# Substitutions in an antibody Fv against ChrR

The target is the bacterial anti-ECF sigma factor ChrR.

Target sequence: MTEIVWKRLEDVTPQYVTEGISVCLLWQGKSNSQAMVVEIAPGAKWNGIDSHDDNSEEIFVISGIFNDGLRDYPAGTFIHHPIGSSHIPQSMTGCKLFIFYPAKLSK

Starting Fv, with heavy (HC) and light (LC) chains each numbered sequentially: VH: QVQLVQSGAEVKKPGASVKVSCKASGYTFTAYEMHWVRQAPGQGLEWIGYILPYNGNTYYNQKFKNRVTMTRDTSTSTAYMELSRLRSEDTAVYYCARFHSSAFRPTFRFDIWGQGTTLTVSS VL: DIQMTQSPSSLSASVGDRVTITCKASQSVQKYGFKYLNWYQQKPGKAPKLLIYAASILQSGVPSRFSGSGSGTDFTLTISPVQAEDFATYYCQQVYELPYTFGAGTKLELK

The predicted pose of the binder on its target:
Amino acid sequence: MTEIVWKRLEDVTPQYVTEGISVCLLWQGKSNSQAMVVEIAPGAKWNGIDSHDDNSEEIFVISGIFNDGLRDYPAGTFIHHPIGSSHIPQSMTGCKLFIFYPAKLSK
Amino acid sequence: QVQLVQSGAEVKKPGASVKVSCKASGYTFTAYEMHWVRQAPGQGLEWIGYILPYNGNTYYNQKFKNRVTMTRDTSTSTAYMELSRLRSEDTAVYYCARFHSSAFRPTFRFDIWGQGTTLTVSS
Amino acid sequence: DIQMTQSPSSLSASVGDRVTITCKASQSVQKYGFKYLNWYQQKPGKAPKLLIYAASILQSGVPSRFSGSGSGTDFTLTISPVQAEDFATYYCQQVYELPYTFGAGTKLELK
């Protein structure tokens, strides 16, 4: 049905969602599932509420320090943001994240 | 079920104030912005402003900045919009709407609306 | 402020027709491929109902006869085939920058 998809990050043009926050979409799956790399520039902060009502958000901190509005997460940290949660992503140092939005499980 | 239920119709005289309520149910009230939009009779939709229920921070359309106050009560999952120094041109249906946003997948939209509150301002 | 211009202001159609409604923004509402343009349906006495967001993504529960397209400043809502329940007023909305603004609406009437 589907083929193996692979992508080098350097070959993806970043898409900025706001000043200081960019997204490199790596993969688009079914049920709005996605894999991406996010960069947050030093001092950048999402100016709103980041809500997760369709998919959970699985984050791995590649470099720098990520803050979700609750605590700092250094590089090498995995964070699971469950469906129905909300956060204010930001970074004082700047950071690079891998983020996966898995498909919502059907019952 | 997710819903926003607004307070009932109001009739006011010019110069008065009105406070409209919007009670949220079926979702986490503090996880979404609450916006207010109005619609004058036979007219289109006009954005008024928003409140972040999480911390109470607000942003108002400059057109209304000196006359509008938005508040919320997180214990009752209720947002409020107060409009003061009413004029006849404030006659409209006032809606609350839940704003959906995602920081890394910016698909911004008003996905749930209240039923509307009719305000009539007349002498 | 970004001005949103809809056309036509009204149109008549029969059940089974294909209908196209356009929306033009006074400046781009697209940045790096993200399209900050929504479509709503409103019936008399009712609140607006979200149909399409990000220019082309169907809201959950909205029939596939609704579709959206466009980029930059120019966007289109298409209904094909029109059903009896589709006679309503349709609004576009930009969510690119505050204050968020709506088109003046397009009334779809039964011929």

Every structure and every effect on binding described here is a computational prediction, not a measurement.

## 1. HC A103R / LC F34N

HC A103R / LC F34N is evaluated for binding, and the predicted effect is about neutral. HC Ala103 rests against target Trp46, Asp50 and Pro89. Arginine gives up Asp50 but reaches target His52 and forms a salt bridge with Glu57. LC Asn34 trades packing on target Val17 for a hydrogen bond to the Tyr16 backbone. The pose shifts, and gains and losses may cancel. The starting design remains the incumbent.

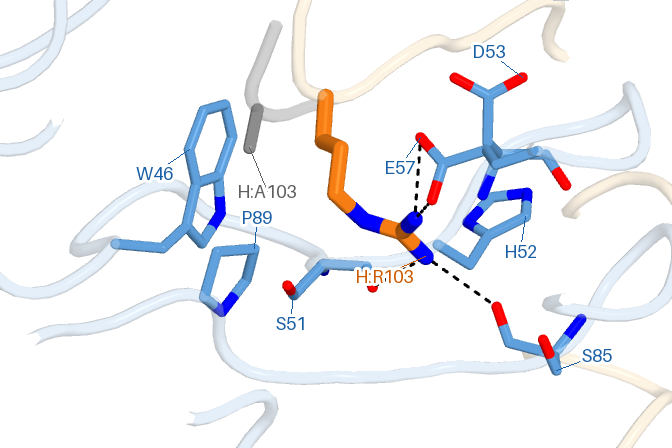
HC A103R, with the old side chain gray, the new one orange, and target residues including Trp46, His52 and Glu57 blue. Here and below, any dashes link polar atoms that lie close in one sampled model; the discussion ignores those that don't recur across predictions.

## 2. HC R105K

Checked in silico, HC R105K looks like a downgrade. HC Arg105 hydrogen-bonds to target Gln34, Asn55 and the Asn32 backbone while lying against Met36 and Tyr101. The variant cannot be placed reliably on the target. Lysine keeps the charge, so arginine's broad, flat guanidinium group probably matters.

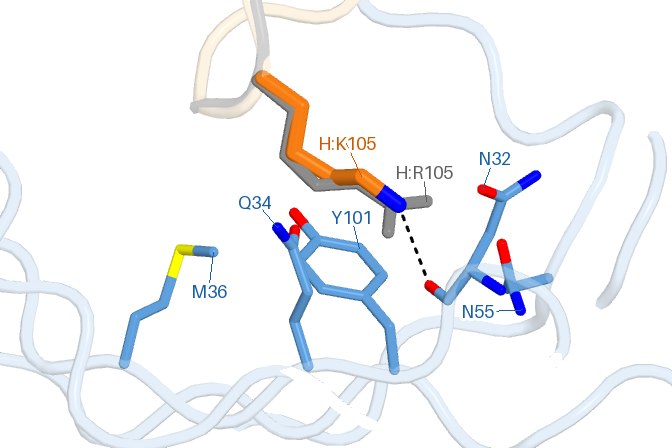
HC R105K beside target Asn32, Gln34, Met36, Asn55 and Tyr101.

## 3. HC A103Y/R109H

In the HC A103Y/R109H variant, predicted binding is about as strong as in the incumbent, which stays. HC Tyr103 retains alanine's contacts and adds hydrogen bonds to target Glu57 and His87. HC His109 loses arginine's salt bridge to target Asp54, and hydrogen bonds to Asp50, Ser51 and Asp53 lapse elsewhere. The substitutions may offset each other.

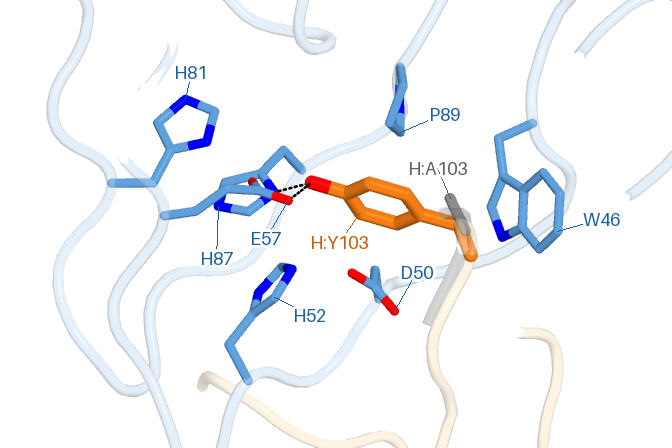
HC A103Y among target Trp46, Asp50, Glu57, His87 and Pro89.

## 4. HC A103N/R105H

Modelling indicates that HC A103N/R105H weakens the interface. No dependable pose emerges, so the new contacts are unknown. Histidine is probably too short to reproduce arginine's bonds to target Asn32, Gln34 and Asn55, although replacing alanine with a polar amide beside target Trp46 may also contribute.

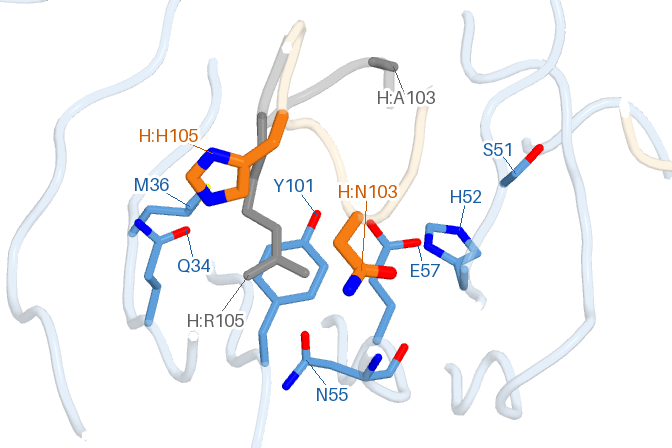
HC A103N/R105H laid onto the earlier design's pose, near target Gln34, Asn55, Glu57 and Tyr101.

## 5. HC H100V / LC K31R

The binder is altered by HC H100V / LC K31R, and its predicted grip tightens. HC Val100 still leans on target Asp53, without histidine's hydrogen bond. LC Lys31 only grazes target Tyr16, whereas arginine hydrogen-bonds to the Val17 backbone. Arginine's reach may suit this strand, but neither substitution is tested alone. Both pass into the new incumbent.

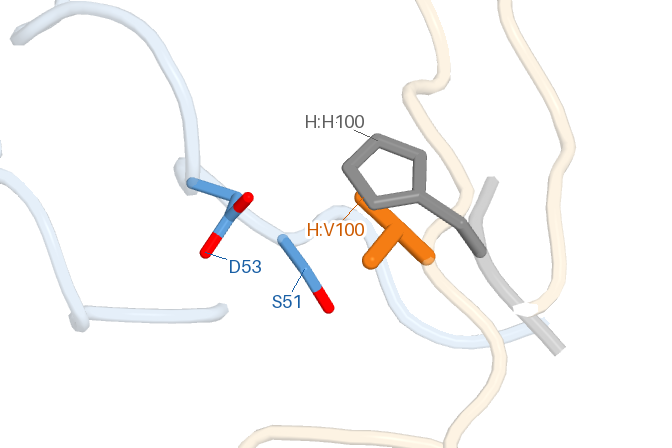
HC H100V beside target Ser51 and Asp53.

## 6. LC G33D

Carrying LC G33D, the binder is expected to attach more firmly. Glycine engages target Gln15 only through a backbone hydrogen bond. Aspartate keeps that bond and adds packing and a side-chain hydrogen bond, its carboxylate being a natural acceptor for glutamine's amide. This apparently outweighs the loss of the salt bridge between HC Arg98 and target Asp53. The variant becomes the incumbent.

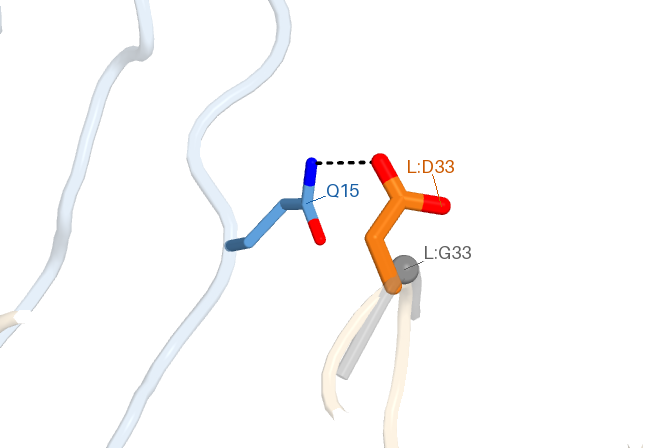
LC G33D beside target Gln15.

## 7. LC R31H/Y32A

LC R31H/Y32A is evaluated, and the prediction is strongly unfavorable. In the incumbent, LC Arg31 now bonds to the backbone of target Tyr16, and histidine does likewise. LC Tyr32 covers target Gln15 and Tyr16, but alanine reaches only Gln15. LC Asp33 also loses its side-chain hold on target Gln15, suggesting that the original pair supports its neighbor.

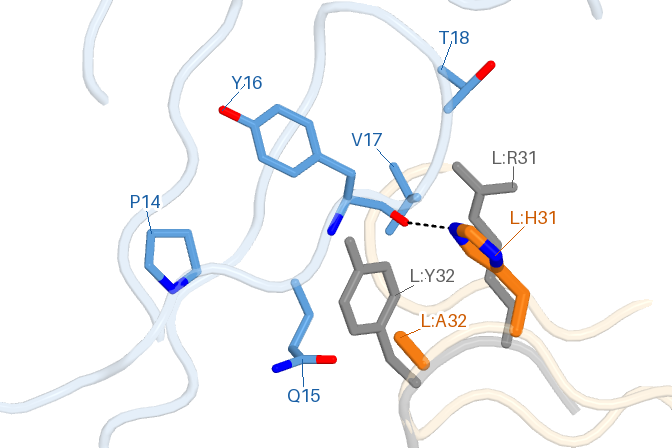
LC R31H/Y32A along target Pro14 to Thr18.

## 8. HC Y32Q / LC Y53N

Checked in silico, HC Y32Q / LC Y53N looks like a major downgrade. HC Gln32 replaces ring packing on target Ser51 with a hydrogen bond, and the shorter LC Asn53 loses tyrosine's bond to target Asp54. The HC Ala31 backbone also releases target Ser51 and Ser86. Polar contacts gained elsewhere, including the HC Arg98 salt bridge, seem poor compensation.

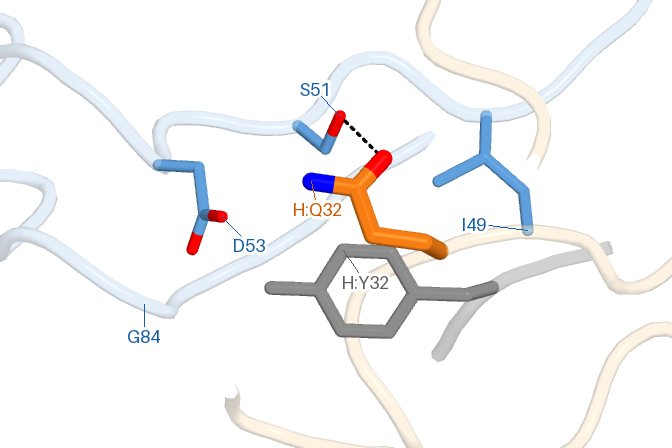
HC Y32Q near target Ile49, Ser51, Asp53 and Gly84.

## 9. HC R105K/R109F

In the HC R105K/R109F variant, computed binding is weaker than in the incumbent. Of arginine's network, HC Lys105 preserves only the packing against target Tyr101. HC Arg109 pairs with target Asp53 and Asp54, whereas uncharged phenylalanine finds no lasting partner. Since HC R105K is unfavorable alone in variant 2, the cost of HC R109F is uncertain.

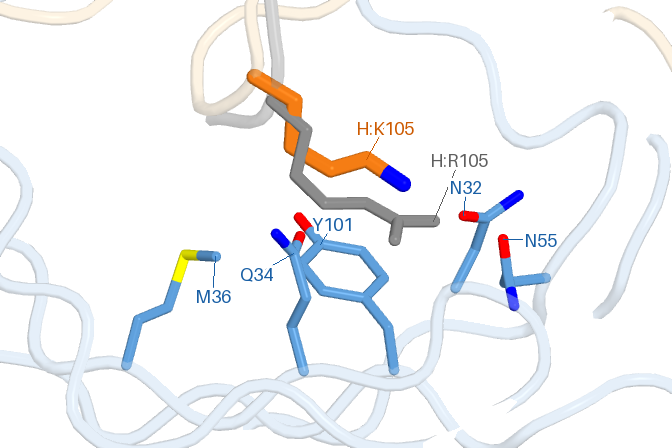
HC R105K with target Asn32, Gln34, Met36, Asn55 and Tyr101.

## 10. LC R31E/Y32D

Modelling indicates that LC R31E/Y32D greatly weakens the interface, and it yields no trustworthy pose. Glutamate cannot donate arginine's hydrogen bond to the backbone of target Tyr16, and aspartate lacks the ring that covers target Gln15 and Tyr16. Crowding negative charges next to LC Asp33 may also disturb the loop.

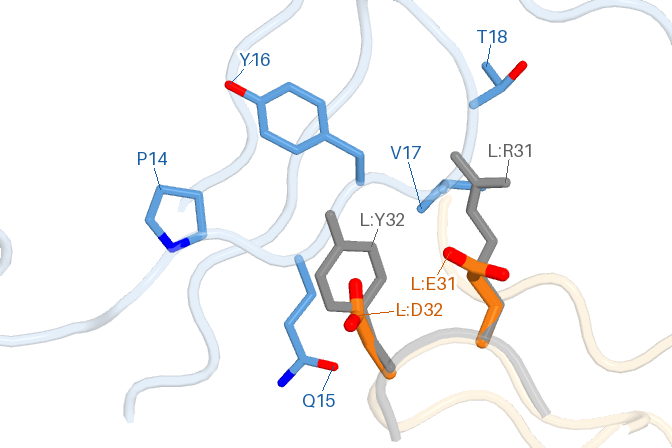
LC R31E/Y32D laid onto the earlier design's pose, along target Pro14 to Thr18.

## 11. HC S101P / LC Y53R

The binder is altered by HC S101P / LC Y53R, and its predicted grip loosens. HC Pro101 sits against target Ile49 and Ser51 and keeps the main-chain bond to Ser51, but lacks the hydroxyl that bonds to the Ile49 backbone. LC Arg53 converts a hydrogen bond with target Asp54 into a salt bridge. The missing hydroxyl, proline's rigidity or the lost tyrosine could each be responsible.

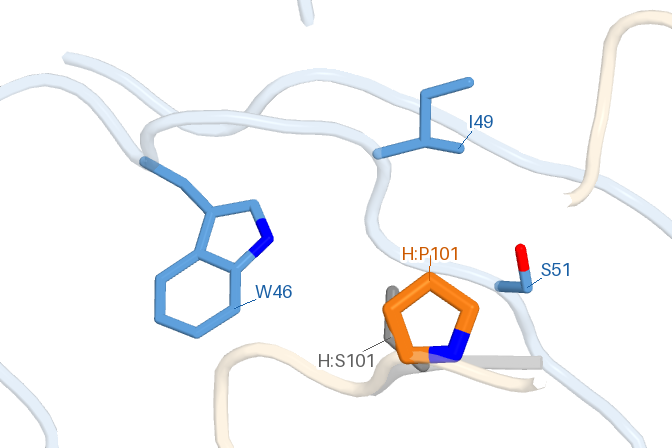
HC S101P beside target Trp46, Ile49 and Ser51.

## 12. HC A31Q / LC D33H

Carrying HC A31Q / LC D33H, the binder is expected to attach far less firmly. HC Gln31 rests on target Ser86 but forfeits alanine's backbone hydrogen bonds to Ser51 and Ser86. LC His33 merely brushes target Gln15 and Leu25, abandoning aspartate's bonds to Gln15. The larger side chains may prevent a close approach at either site.

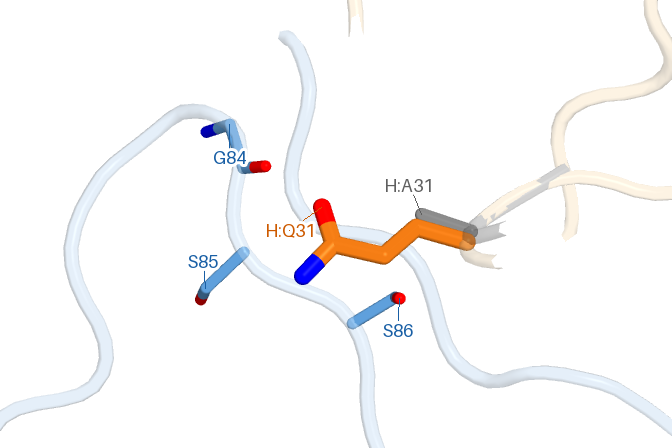
HC A31Q beside target Gly84, Ser85 and Ser86.

## 13. HC F110M

HC F110M is evaluated, and the computed effect is about neutral. Neither side chain makes persistent contact with the target, which probably explains why this hydrophobic exchange is tolerated. The incumbent keeps phenylalanine.

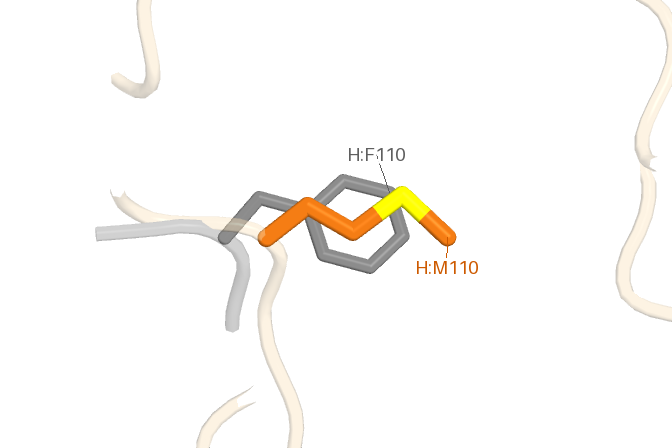
HC F110M, with no target residue near enough to draw.

## 14. HC A31G/P106Q

Checked in silico, HC A31G/P106Q looks like a major upgrade. HC Gly31 keeps the backbone bond to target Ser86 but not to Ser51, and HC Gln106 meets target Val17 as proline does. Elsewhere, target Asp53 gains a hydrogen bond from HC Tyr32 and pairs with HC Arg98 instead of HC Arg109. HC Phe104 exchanges target Ile40 for Val23, and HC Arg105 leaves target Met36.

These contacts do not readily explain so large a gain. Both substitutions free the backbone, perhaps letting the loops settle better. The variant becomes the incumbent.

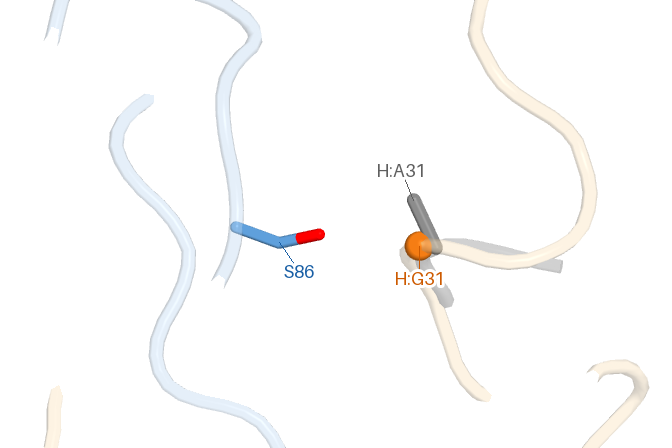
HC A31G beside target Ser86.

## 15. HC R105Y / LC I57L

In the HC R105Y / LC I57L variant, predicted binding is weaker than in the incumbent. HC Tyr105 lies against target Asn32, Gln34 and Tyr101 and still bonds to Asn55 and the Asn32 backbone. However, arginine's hydrogen bonds to the Asn32 and Gln34 side chains disappear, probably because a hydroxyl cannot serve as many partners. LC Leu57 also loses most of isoleucine's contact with target Asn32.

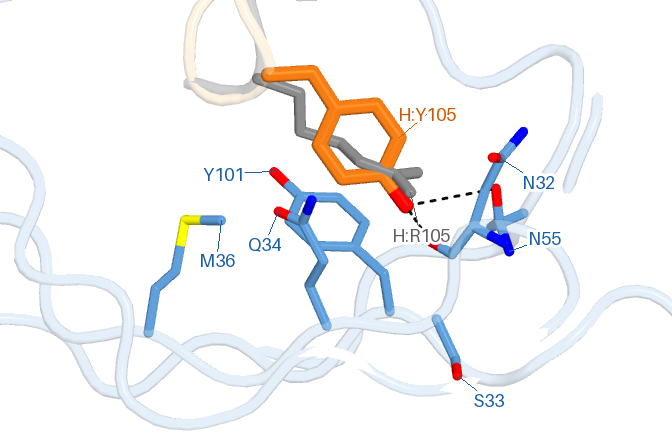
HC R105Y among target Asn32, Gln34, Asn55 and Tyr101.

## 16. HC Y32H/A103Y

Modelling indicates that HC Y32H/A103Y weakens the interface. HC His32 only skims the surface, losing tyrosine's packing on target Ser51 and Asp53 and its hydrogen bond to Asp53. HC Tyr103 keeps alanine's contacts and extends to target Val17, Thr18 and Ile21. Its tolerance in variant 3 points toward HC Y32H as the cause, though the ring has different partners there.

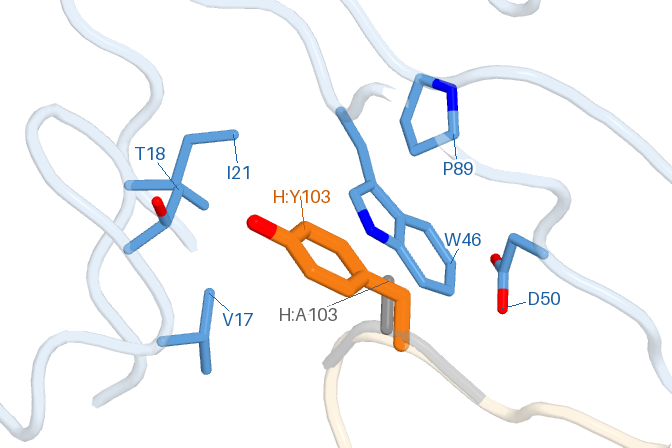
HC A103Y among target Val17, Thr18, Ile21, Trp46 and Asp50.

## The final design and what ChrR favors

Variant 14 is the best overall, with far better predicted binding than the start. It carries HC A31G/H100V/P106Q and LC K31R/G33D.

Final sequence: VH: QVQLVQSGAEVKKPGASVKVSCKASGYTFTGYEMHWVRQAPGQGLEWIGYILPYNGNTYYNQKFKNRVTMTRDTSTSTAYMELSRLRSEDTAVYYCARFVSSAFRQTFRFDIWGQGTTLTVSS VL: DIQMTQSPSSLSASVGDRVTITCKASQSVQRYDFKYLNWYQQKPGKAPKLLIYAASILQSGVPSRFSGSGSGTDFTLTISPVQAEDFATYYCQQVYELPYTFGAGTKLELK

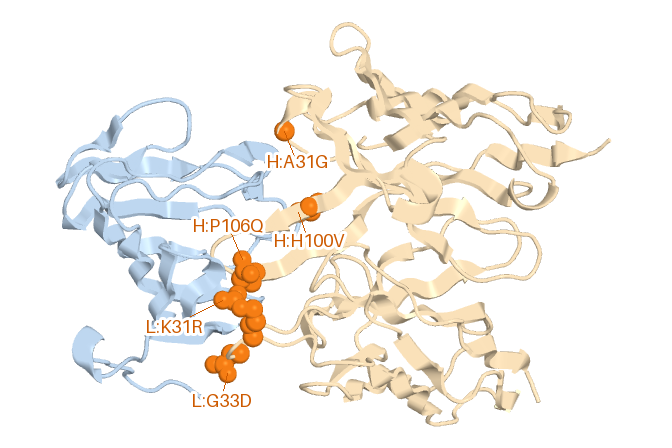
The final complex, with the target pale blue, the binder pale orange and side chains that differ from the start as orange spheres.

The predictions favor an HC CDR3 that combines hydrophobic packing with directed polar contacts. HC Phe104 nestles among target Ile21, Val23, Val38, Pro89 and Ile99, and HC Phe108 meets target Trp46, although neither is varied. HC position 105 calls for arginine to engage the amides of target Asn32, Gln34 and Asn55. HC Ser101 offers a hydroxyl to the target Ile49 backbone. The target's acidic Asp53 and Asp54 are met by HC Arg98, HC Arg109, HC Tyr32 and LC Tyr53.

Along target Gln15 to Val17, the predictions favor LC Arg31 as a donor, LC Tyr32 as an aromatic cover and LC Asp33 as an acceptor, the last being the only gain isolated by a single substitution. HC Val100 is favored together with LC Arg31, and HC Gly31 together with HC Gln106.

They discourage replacing HC Arg105, even with lysine. On the evidence of paired substitutions, they also discourage removing the contacting tyrosines, placing acids at LC 31 and 32, putting proline at HC 101, or enlarging HC 31 and LC Asp33. Bulk at HC 103 reaches new partners but brings no predicted gain in any combination tried.